The target is a universal stress protein UspA-like protein from Cyanophyceae, and its binding site poses a mixed problem. Greasy residues (M41, F45, M59, Y62, L66, I97) lie among acids (E64, E67, E70, D99, E106) and a few bases (R60, K102), beside a strand, T50 to P55, whose backbone can pair with another strand. A binder must cover the grease without stranding charge. The 66-residue minibinder here uses helix 1 against the mixed surface and strand 3 against the target's strand. Structures and changes in binding alike are a model's predictions; nothing here was observed in an experiment.

Target sequence: MFQKILVAIDDSELSRTIFERSLTLAKADRSELMLIHVLTMLDDFYPGDTFIGIPASAMRIYAEKLEKREQAGIEKLRLLESEATAAGVVTKFTQNIGDPGKMICEVAKTWNANLVVIGRRGLSGLSELFSGSVSNYVLHHSPCDVLTIQGIARTVPQPEPPKIVACAT

Starting design: HKHLHRVTITLIVRENGKLKRKQVTYKKLMDSNEIQALQRNTIKKMAKLIDKLNIQRLEIRIKRID

Structure prediction before any mutation:
């Protein structure tokens, strides 16, 4: 059904669930996976005039934080790619910096993905159904089908043994 | 969509115990992604040069002018 699945990996614990469900689909359909991680900067930018004034000490902290996030993201992608490859799924990965929604849609178009798999960050009760600005952008602009993974299951008391799948609960 | 912006990048450096101001200004057609990338890449680049250039402060001003 899906030949090429683009999987968005973020910094959250939800990434494990997103990856596992995508891997399950890819095994069933013998699909290729592309894992994408998009780094955003921590600061919002303002339309029109923008100004950043930053002392050297803060520059070091900011640059170190970005480098750590880049390195952690690449390491996570490599581990997931290795796991998918061991499961017999042809897998690639890429890391981009910029606006996550735009980057995901651009990679989906360029790679000719048939499915984009993204996470949804938590729901607020009165906010948009898919409260994350990234998932909302992708749903409106994706060149292909989109699967949204909620990841946060409603809490239901379970009489079962203590083994709980952490990402699914 | 891209819009024309004026970009001003200012370094405050210490040379021979004195603070000096070094500045470049240019125009560039950019969208929001390119503006964020310029800000991030400039901070990353200058952070690597703090000790070499004795940088005390970086300022980046971006003003839309179209």
């Amino acid at each position: 059904m899906f030949q090429k699945i683009l999987v968005a990996i973020d910094d959250s614990e939800l990434s494990r669930t997103i990856f596992e469900r995508s891997l399950t689909l890819a095994k069933a359909d013998r699909s290729e996976l592309m894992l994408i991680h998009v780094l955003t900067m921590l600061d919002d930018f303002y339309p029109g005039d923008t100004f950043i004034g930053i002392p050297a000490s803060a520059m070091r902290i900011y640059a170190e934080k970005l480098e750590k996030r880049e390195q952690a993201g690449i390491e996570k992608l490599r581990l997931l790619e290795s796991e998918a490859t061991a499961a017999g799924v042809v897998t690639k990965f890429t890391q981009n910096i910029g606006d996550p929604g735009k980057m995901i849609c651009e990679v989906a178009k360029t790679w000719n993905a048939n499915l984009v798999v993204i996470g949804r960050r938590g729901l607020s009760g009165l906010s948009e159904l898919f409260s994350g600005s990234v998932s909302n952008y992708v749903l409106h602009h994706s060149p292909c089908d989109v699967l949204t993974i909620q990841g946060i299951a409603r809490t239901v008391p379970q009489p079962e043994p203590p083994k709980i799948v952490a990402c699914a609960t | 969509h891209k819009h024309l912006h004026r970009v001003t990048i200012t370094l405050i450096v210490r040379e021979n115990g004195k603070l000096k101001r070094k500045q470049v200004t240019y125009k560039k057609l950019m969208d929001s992604n390119e503006i964020q990338a310029l800000q991030r890449n400039t901070i990353k680049k200058m952070a690597k040069l703090i000790d070499k250039l004795n940088i005390q402060r970086l300022e980046i001003r971006i003003k839309r002018i179209d």

## Q36H

On the binder's helix 1, Q36 only grazes the target's M41 and F45. What does a histidine do there?

Result: Computed binding holds level, and the best design so far stays as it was. H36 packs against the target's P47 and G98, but N33 loses its hydrogen bond to the backbone of D99 and I43 its packing on I52. Gains and losses may roughly cancel.

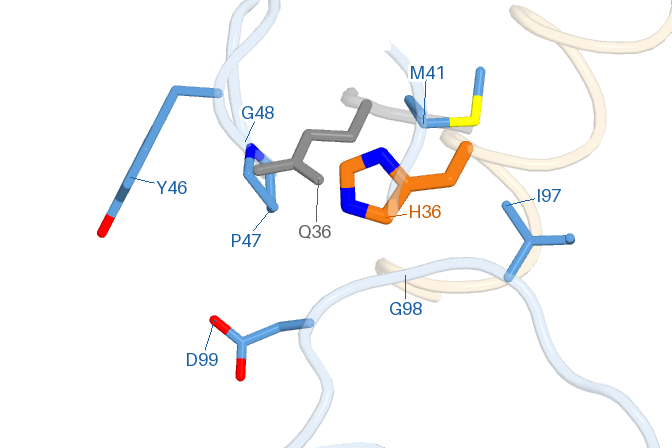
Q36H in close-up, with the old side chain gray, the new one orange, and target residues including M41, P47 and G98 blue. Only one of the repeated predictions is pictured each time, with dashes for its possible hydrogen bonds; the text follows the consensus of the predictions, so the two can differ.

## K44Y/I62H/R64N

K44, on helix 1, packs on the target's L66 and forms a salt bridge with E70. On strand 3, I62 pairs backbone to backbone with T50, and R64 grazes D49. Can all three be replaced?

Result: There is no real change in computed binding, so none of the three is kept. Y44 merely brushes the target's A63 and E67, while H62 keeps the backbone pairing and adds packing on T50. N64 touches nothing steadily. The K44 salt bridge is perhaps helpful rather than essential.

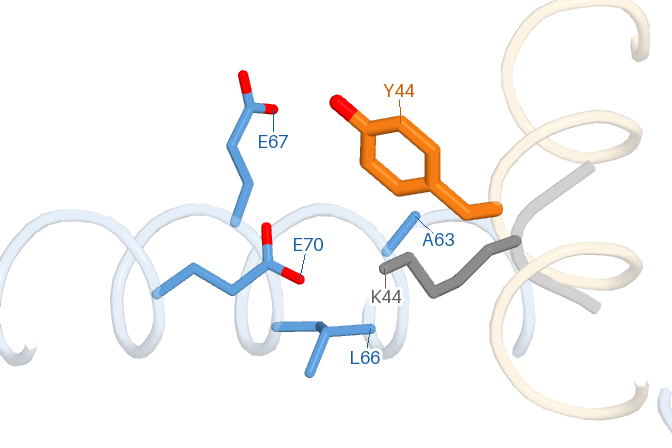
K44Y in close-up, with the target's A63, L66, E67 and E70.

## S32D/I43V/I50Y

All three sit on helix 1. S32 grazes the target's F45 and K102, I43 packs on I52 and Y62, and I50 packs on A56, M59 and R60. Does this surface accept an acid, a trimmed side chain and a bulky ring together?

Result: Computed binding goes down a long way, and the variant is dropped. The model settles on no reliable placement, so there are no new contacts to read. A tyrosine is much larger than the isoleucine at 50 and may not fit, but the three replacements cannot be separated.

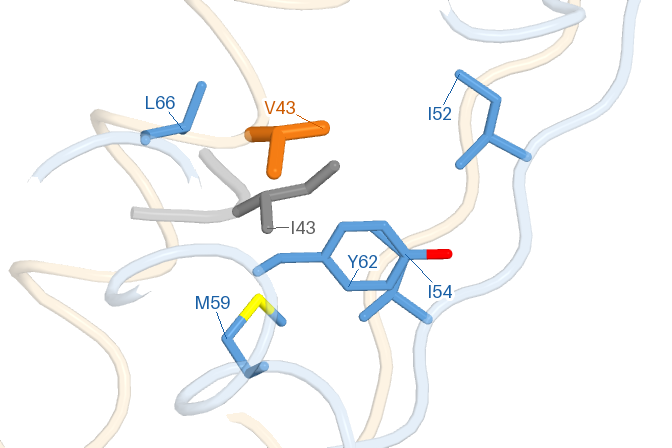
I43V in close-up, with the target's I52, I54, M59, Y62 and L66.

## A37Q

A37, on helix 1, has no steady contact with the target. Does a longer, polar side chain find one?

Result: Computed binding stays put, and alanine remains. Q37 just reaches the target's G98, while N33 loses its hydrogen bond to the backbone of D99. So slight a contact would not be expected to count for much.

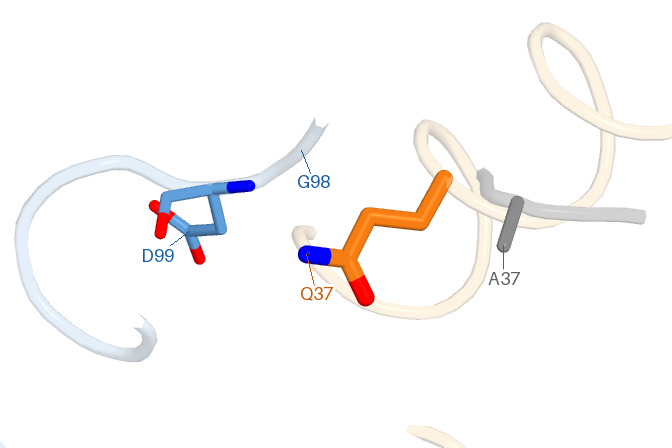
A37Q in close-up, with the target's G98 and D99.

## K44E/I50K/E59G

Here K44 gives up its positive charge beside the target's E70, I50 its greasy contact with A56, M59 and R60, and E59, on strand 3, its packing on F51. What should charge alone suggest?

Result: Down goes computed binding, by a large margin, and the best design so far is unchanged. No trustworthy pose emerges. E44 would bring a negative charge towards E70, and K50 a positive one towards R60; like charges repel, which probably hurts, though the shares are unknown.

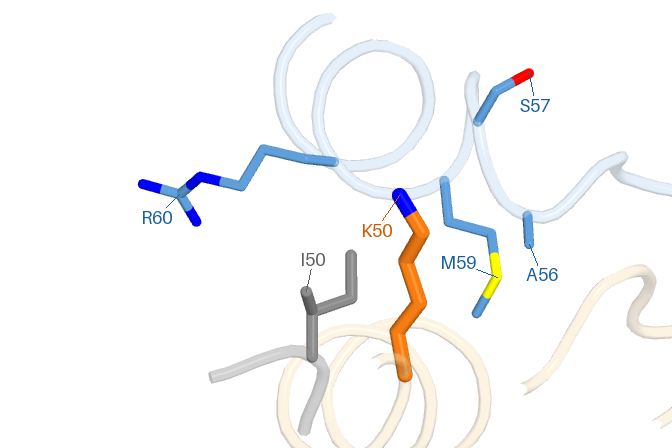
I50K in close-up, with the target's A56, S57, M59 and R60.

## Q56V

Q56 begins the strand 3 contact, pairing backbone to backbone with the target's A56. Does its side chain matter?

Result: Hardly, it seems: computed binding is level, and glutamine stays. V56 keeps the same pairing, and Q39 gains packing on the target's F45. Since the bond belongs to the backbone, a change of side chain can plausibly leave it alone.

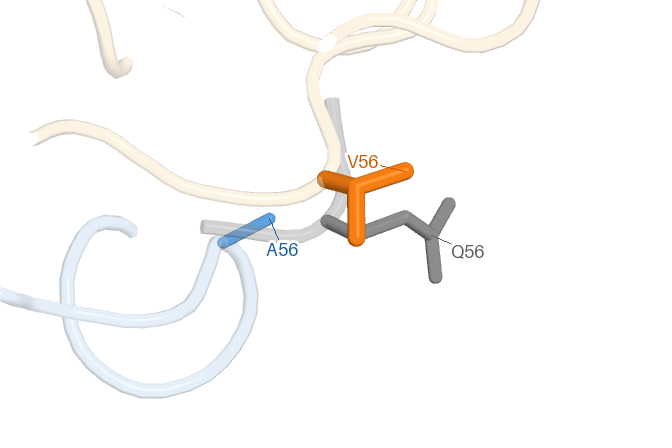
Q56V in close-up, with the target's A56.

## A47G/R57Y/E59I

A47, on helix 1, packs on the target's M59. On strand 3, R57 packs on G53 and E59 on F51. What if the first shrinks to nothing while the other two turn into an aromatic and a greasy residue?

Result: Computed binding goes down, and all three are discarded. Without a dependable pose, the new contacts are unknown. Glycine has no side chain to offer M59, which may contribute, but nothing here isolates it.

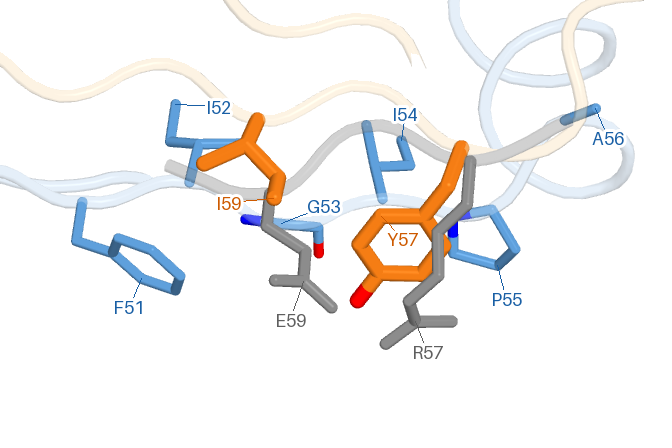
R57Y and E59I in close-up, with target residues F51 to A56.

## R40Y/A47Y/R57Y

On helix 1, R40 packs on the target's M41 and I97, and A47 on M59; on strand 3, R57 packs on G53. Can three tyrosines do more?

Result: Computed binding goes up, and all three are carried forward. Y40 covers the target's L39, M41, L66 and I97 and hydrogen-bonds to E70. Y47 packs on M59, R60, A63, E64 and E67, with a hydrogen bond to E64. Y57 covers G53, I54 and P55. Broad rings with a polar end likely suit a surface that mixes grease and acid, though the credit is shared.

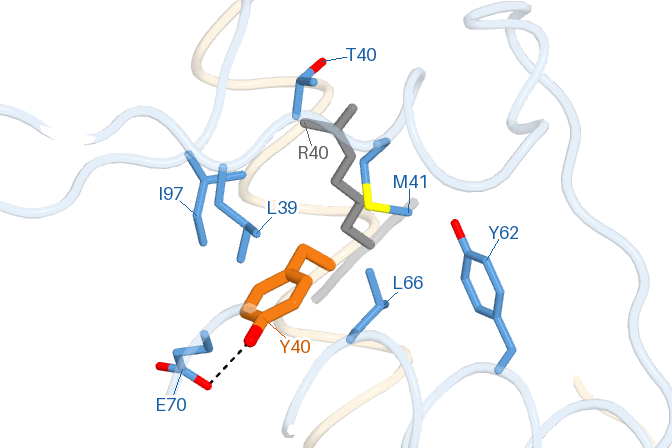
R40Y in close-up, with target residues including M41, L66, E70 and I97.

## H5K/Q36H/A37Q

In the new best design, Q36 hydrogen-bonds to the target's T40 and to the backbone of M41, and packs on M41 and G98. A37 packs on I97, and H5, on strand 1, touches nothing steadily. Do two replacements already seen alone behave differently here, with H5K added?

Result: Computed binding goes up again, and all three are kept. H36 holds the hydrogen bond to T40 and packs on G98 and D99; Q37 packs on I97 and hydrogen-bonds to its backbone; K5 brushes G48. Q37's added polar contact may help, but the trio cannot be divided.

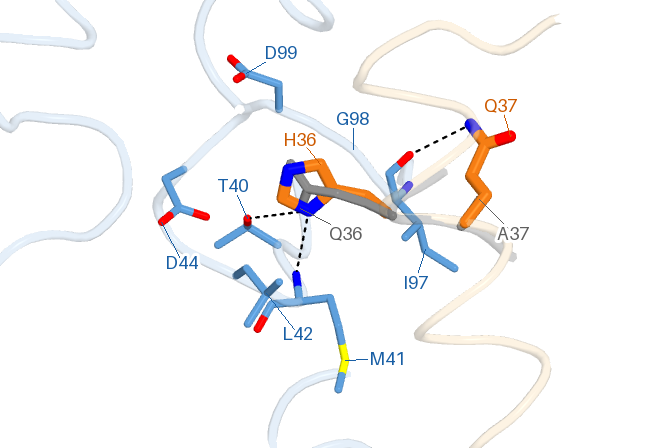
Q36H and A37Q in close-up, with target residues including T40, M41, I97, G98 and D99.

## K5E/H36F/M46F

K5 brushes the target's G48, H36 bonds to T40 and packs on G98 and D99, and M46, on helix 1, grazes M59. Would more aromatic grease, plus an acid at 5, serve better?

Result: Computed binding goes down, so K5, H36 and M46 remain. F36 packs on the target's T40, M41 and G98, E5 touches nothing steadily, and F46 still only grazes M59. Phenylalanine cannot make H36's side-chain hydrogen bond to T40, a plausible part of the loss.

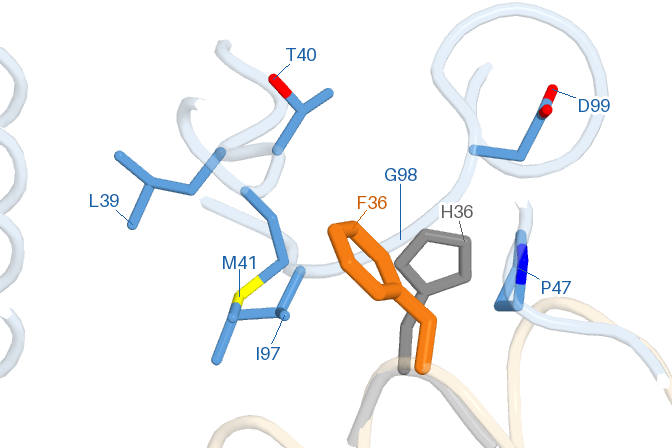
H36F in close-up, with target residues including T40, M41, G98 and D99.

## Q39I

Q39, on helix 1, packs on the target's I52. What does a greasy side chain do in its place?

Result: Computed binding goes up, and I39 joins the best design so far. It packs on the target's M41 instead. Nearby, S32 gains a hydrogen bond to D99, while Y47 loses its contact with E67. Grease against grease is the likely gain, and as a lone replacement it owns the result.

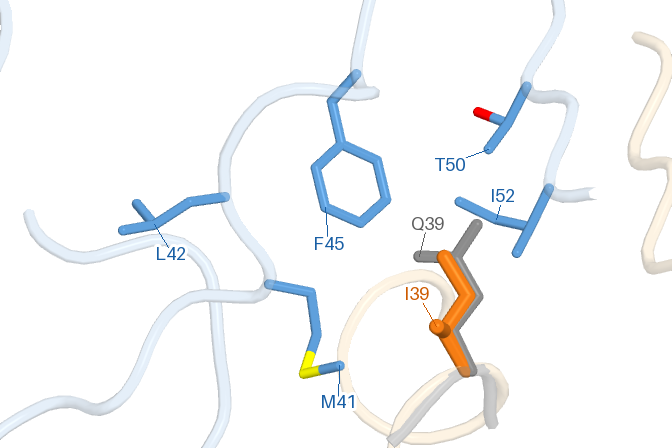
Q39I in close-up, with the target's M41, L42, F45, T50 and I52.

## N41L

N41, on helix 1, has no steady target contact. Does leucine make one?

Result: No, and computed binding is essentially unmoved; N41 stays. L41 also touches nothing steadily, though I35 loses its packing on the target's F45. A position away from the target offers little to gain directly.

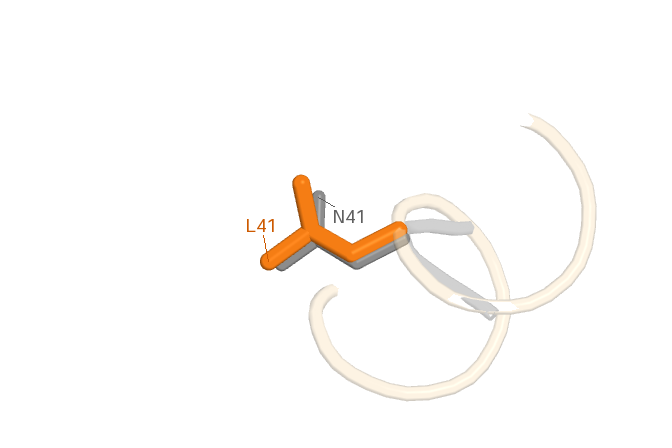
N41L in close-up, where no target residue is close enough to be drawn.

## S32D/I39T/I60L

S32 now hydrogen-bonds to and packs on the target's D99, I39 packs on M41, and I60, on strand 3, pairs backbone to backbone with I52. Can an acid at 32 gain from K102 nearby?

Result: Computed binding goes down, and the three are not kept. D32 does form a salt bridge with the target's K102, but its contacts with D99 are gone. T39 still packs on M41, and L60 keeps its pairing. An acid near D99 faces a like charge, which may offset the salt bridge; T39 and L60 could also contribute.

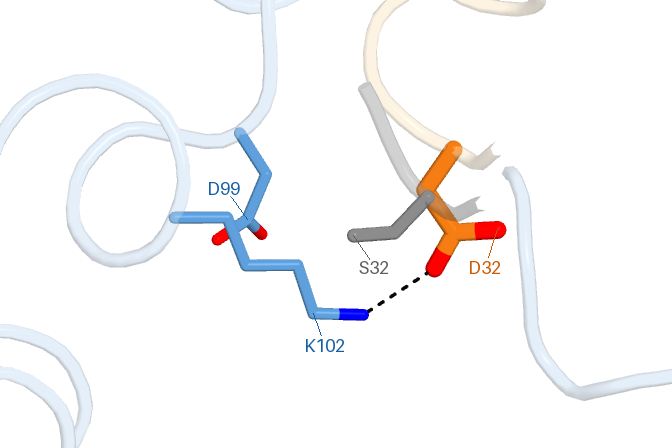
S32D in close-up, with the target's D99 and K102.

## Y40D/E59R/I62V

Y40 packs on the target's M41, L66, E70 and I97 and hydrogen-bonds to E70. E59 packs on F51, and I62 pairs with T50 through its backbone. What follows when the ring becomes an acid and the strand changes too?

Result: Computed binding drops sharply, and the variant is rejected. D40 keeps L66 and I97 and gains a hydrogen bond to Y62, but loses M41 and E70. R59 and V62 keep their predecessors' contacts. The small acid near E70 is the likeliest problem, though not an isolated one.

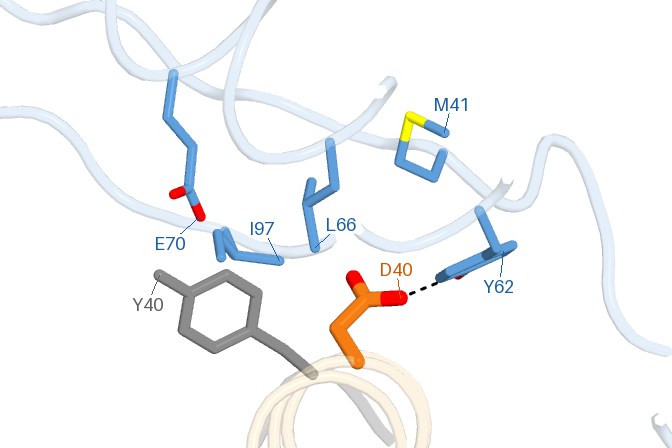
Y40D in close-up, with the target's M41, Y62, L66, E70 and I97.

## R61L/I62Q/K63N

These neighbors end strand 3: R61 packs on the target's F51, I62 pairs with T50, and K63 packs on D49. Do uncharged, mostly polar side chains improve this edge?

Result: Computed binding goes down, leaving the originals in place. Yet L61 keeps F51, Q62 adds hydrogen bonds to T50 and to the backbone of G48, and N63 adds one to D49. Elsewhere, S32 loses its hydrogen bond to D99 and K44 its packing on L66. The local contacts do not explain the drop.

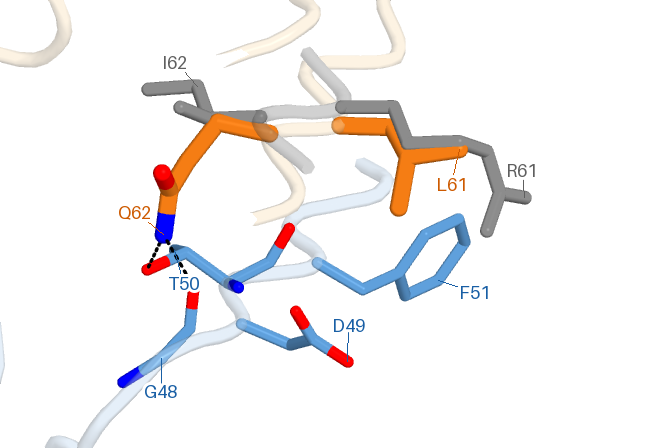
R61L and I62Q in close-up, with the target's G48, D49, T50 and F51.

## M46V/Y47H/K63A

M46 grazes the target's M59, Y47 packs on R60 and A63, and K63 packs on D49. How much is lost with smaller side chains?

Result: Little, apparently: computed binding is about even, and the best design so far stands. V46 packs on the target's M59, H47 on M59 and A63, and the binder's new A63 only grazes D49. Another ring at 47 may preserve enough of the contact.

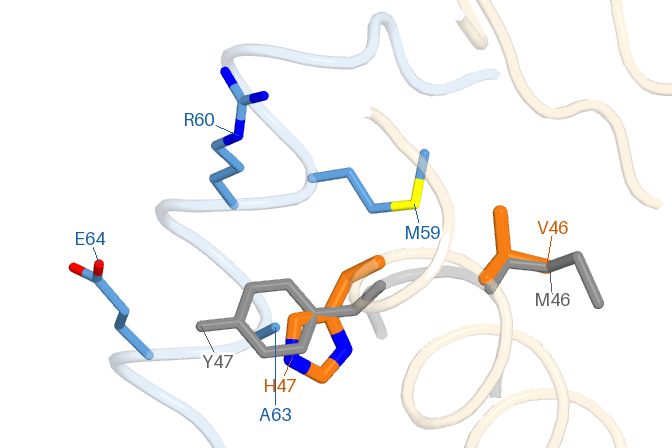
M46V and Y47H in close-up, with the target's M59, R60, A63 and E64.

## H1W/H36R/I62R

H1, in a loop, grazes the target's K102. H36 hydrogen-bonds to T40 and the backbone of M41 and packs around them, G98 and D99. I62 pairs with T50. Would positive charge at 36 and 62 be an advantage?

Result: Computed binding goes down heavily, and none of the three is adopted. R36 forms a salt bridge with the target's D43 but gives up T40 and M41; R62 keeps its pairing and hydrogen-bonds to the backbone of G48; W1 touches nothing steadily. S32 also loses D99. One new salt bridge probably does not repay those losses.

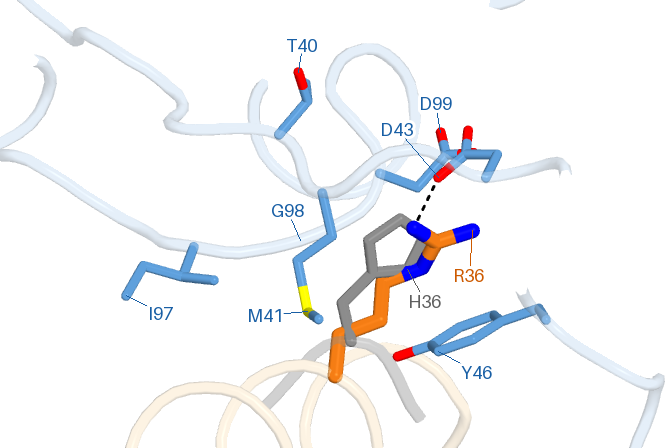
H36R in close-up, with target residues including T40, M41, D43, G98 and D99.

## The final design

The best design overall is the one reached with Q39I. It carries H5K, Q36H, A37Q, Q39I, R40Y, A47Y and R57Y, and its computed binding is far above the start's.

Final design: HKHLKRVTITLIVRENGKLKRKQVTYKKLMDSNEIHQLIYNTIKKMYKLIDKLNIQYLEIRIKRID

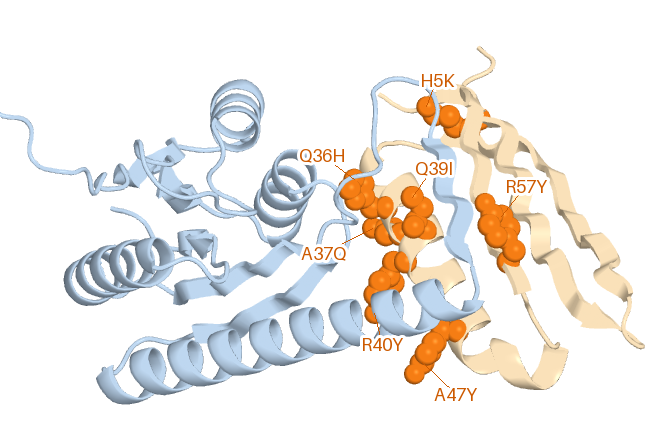
The whole final complex, with the target pale blue, the binder pale orange, and side chains that differ from the start shown as orange spheres.

## What this site asks for

The predictions favor a helix that is greasy at its center and polar at its rim. Position 39 has the clearest lesson: isoleucine beats glutamine there. Position 40 appears to want a tyrosine, which covers M41, L66 and I97 and still bonds to E70; an acid there is best avoided. A ring at 47 looks useful, and histidine may serve as well as tyrosine. At 36, histidine's hydrogen bonds seem worth keeping over phenylalanine or arginine, though other replacements came along each time.

Isoleucine at 43 and 50 is the cautious choice, since the variants that changed them fell far. K44 suits E70, and glutamate there is a risk, as is aspartate at 32, near D99. D51, never varied, pairs with the target's R60.

On strand 3, backbone pairing at 56, 58, 60 and 62 carries much of the contact. The side chain at 56 looks free to vary, and tyrosine at 57 is compatible with the best result. Replacements at 59 and 61 appeared only in variants that lost ground, so keeping E59 and R61 is prudent, not proven.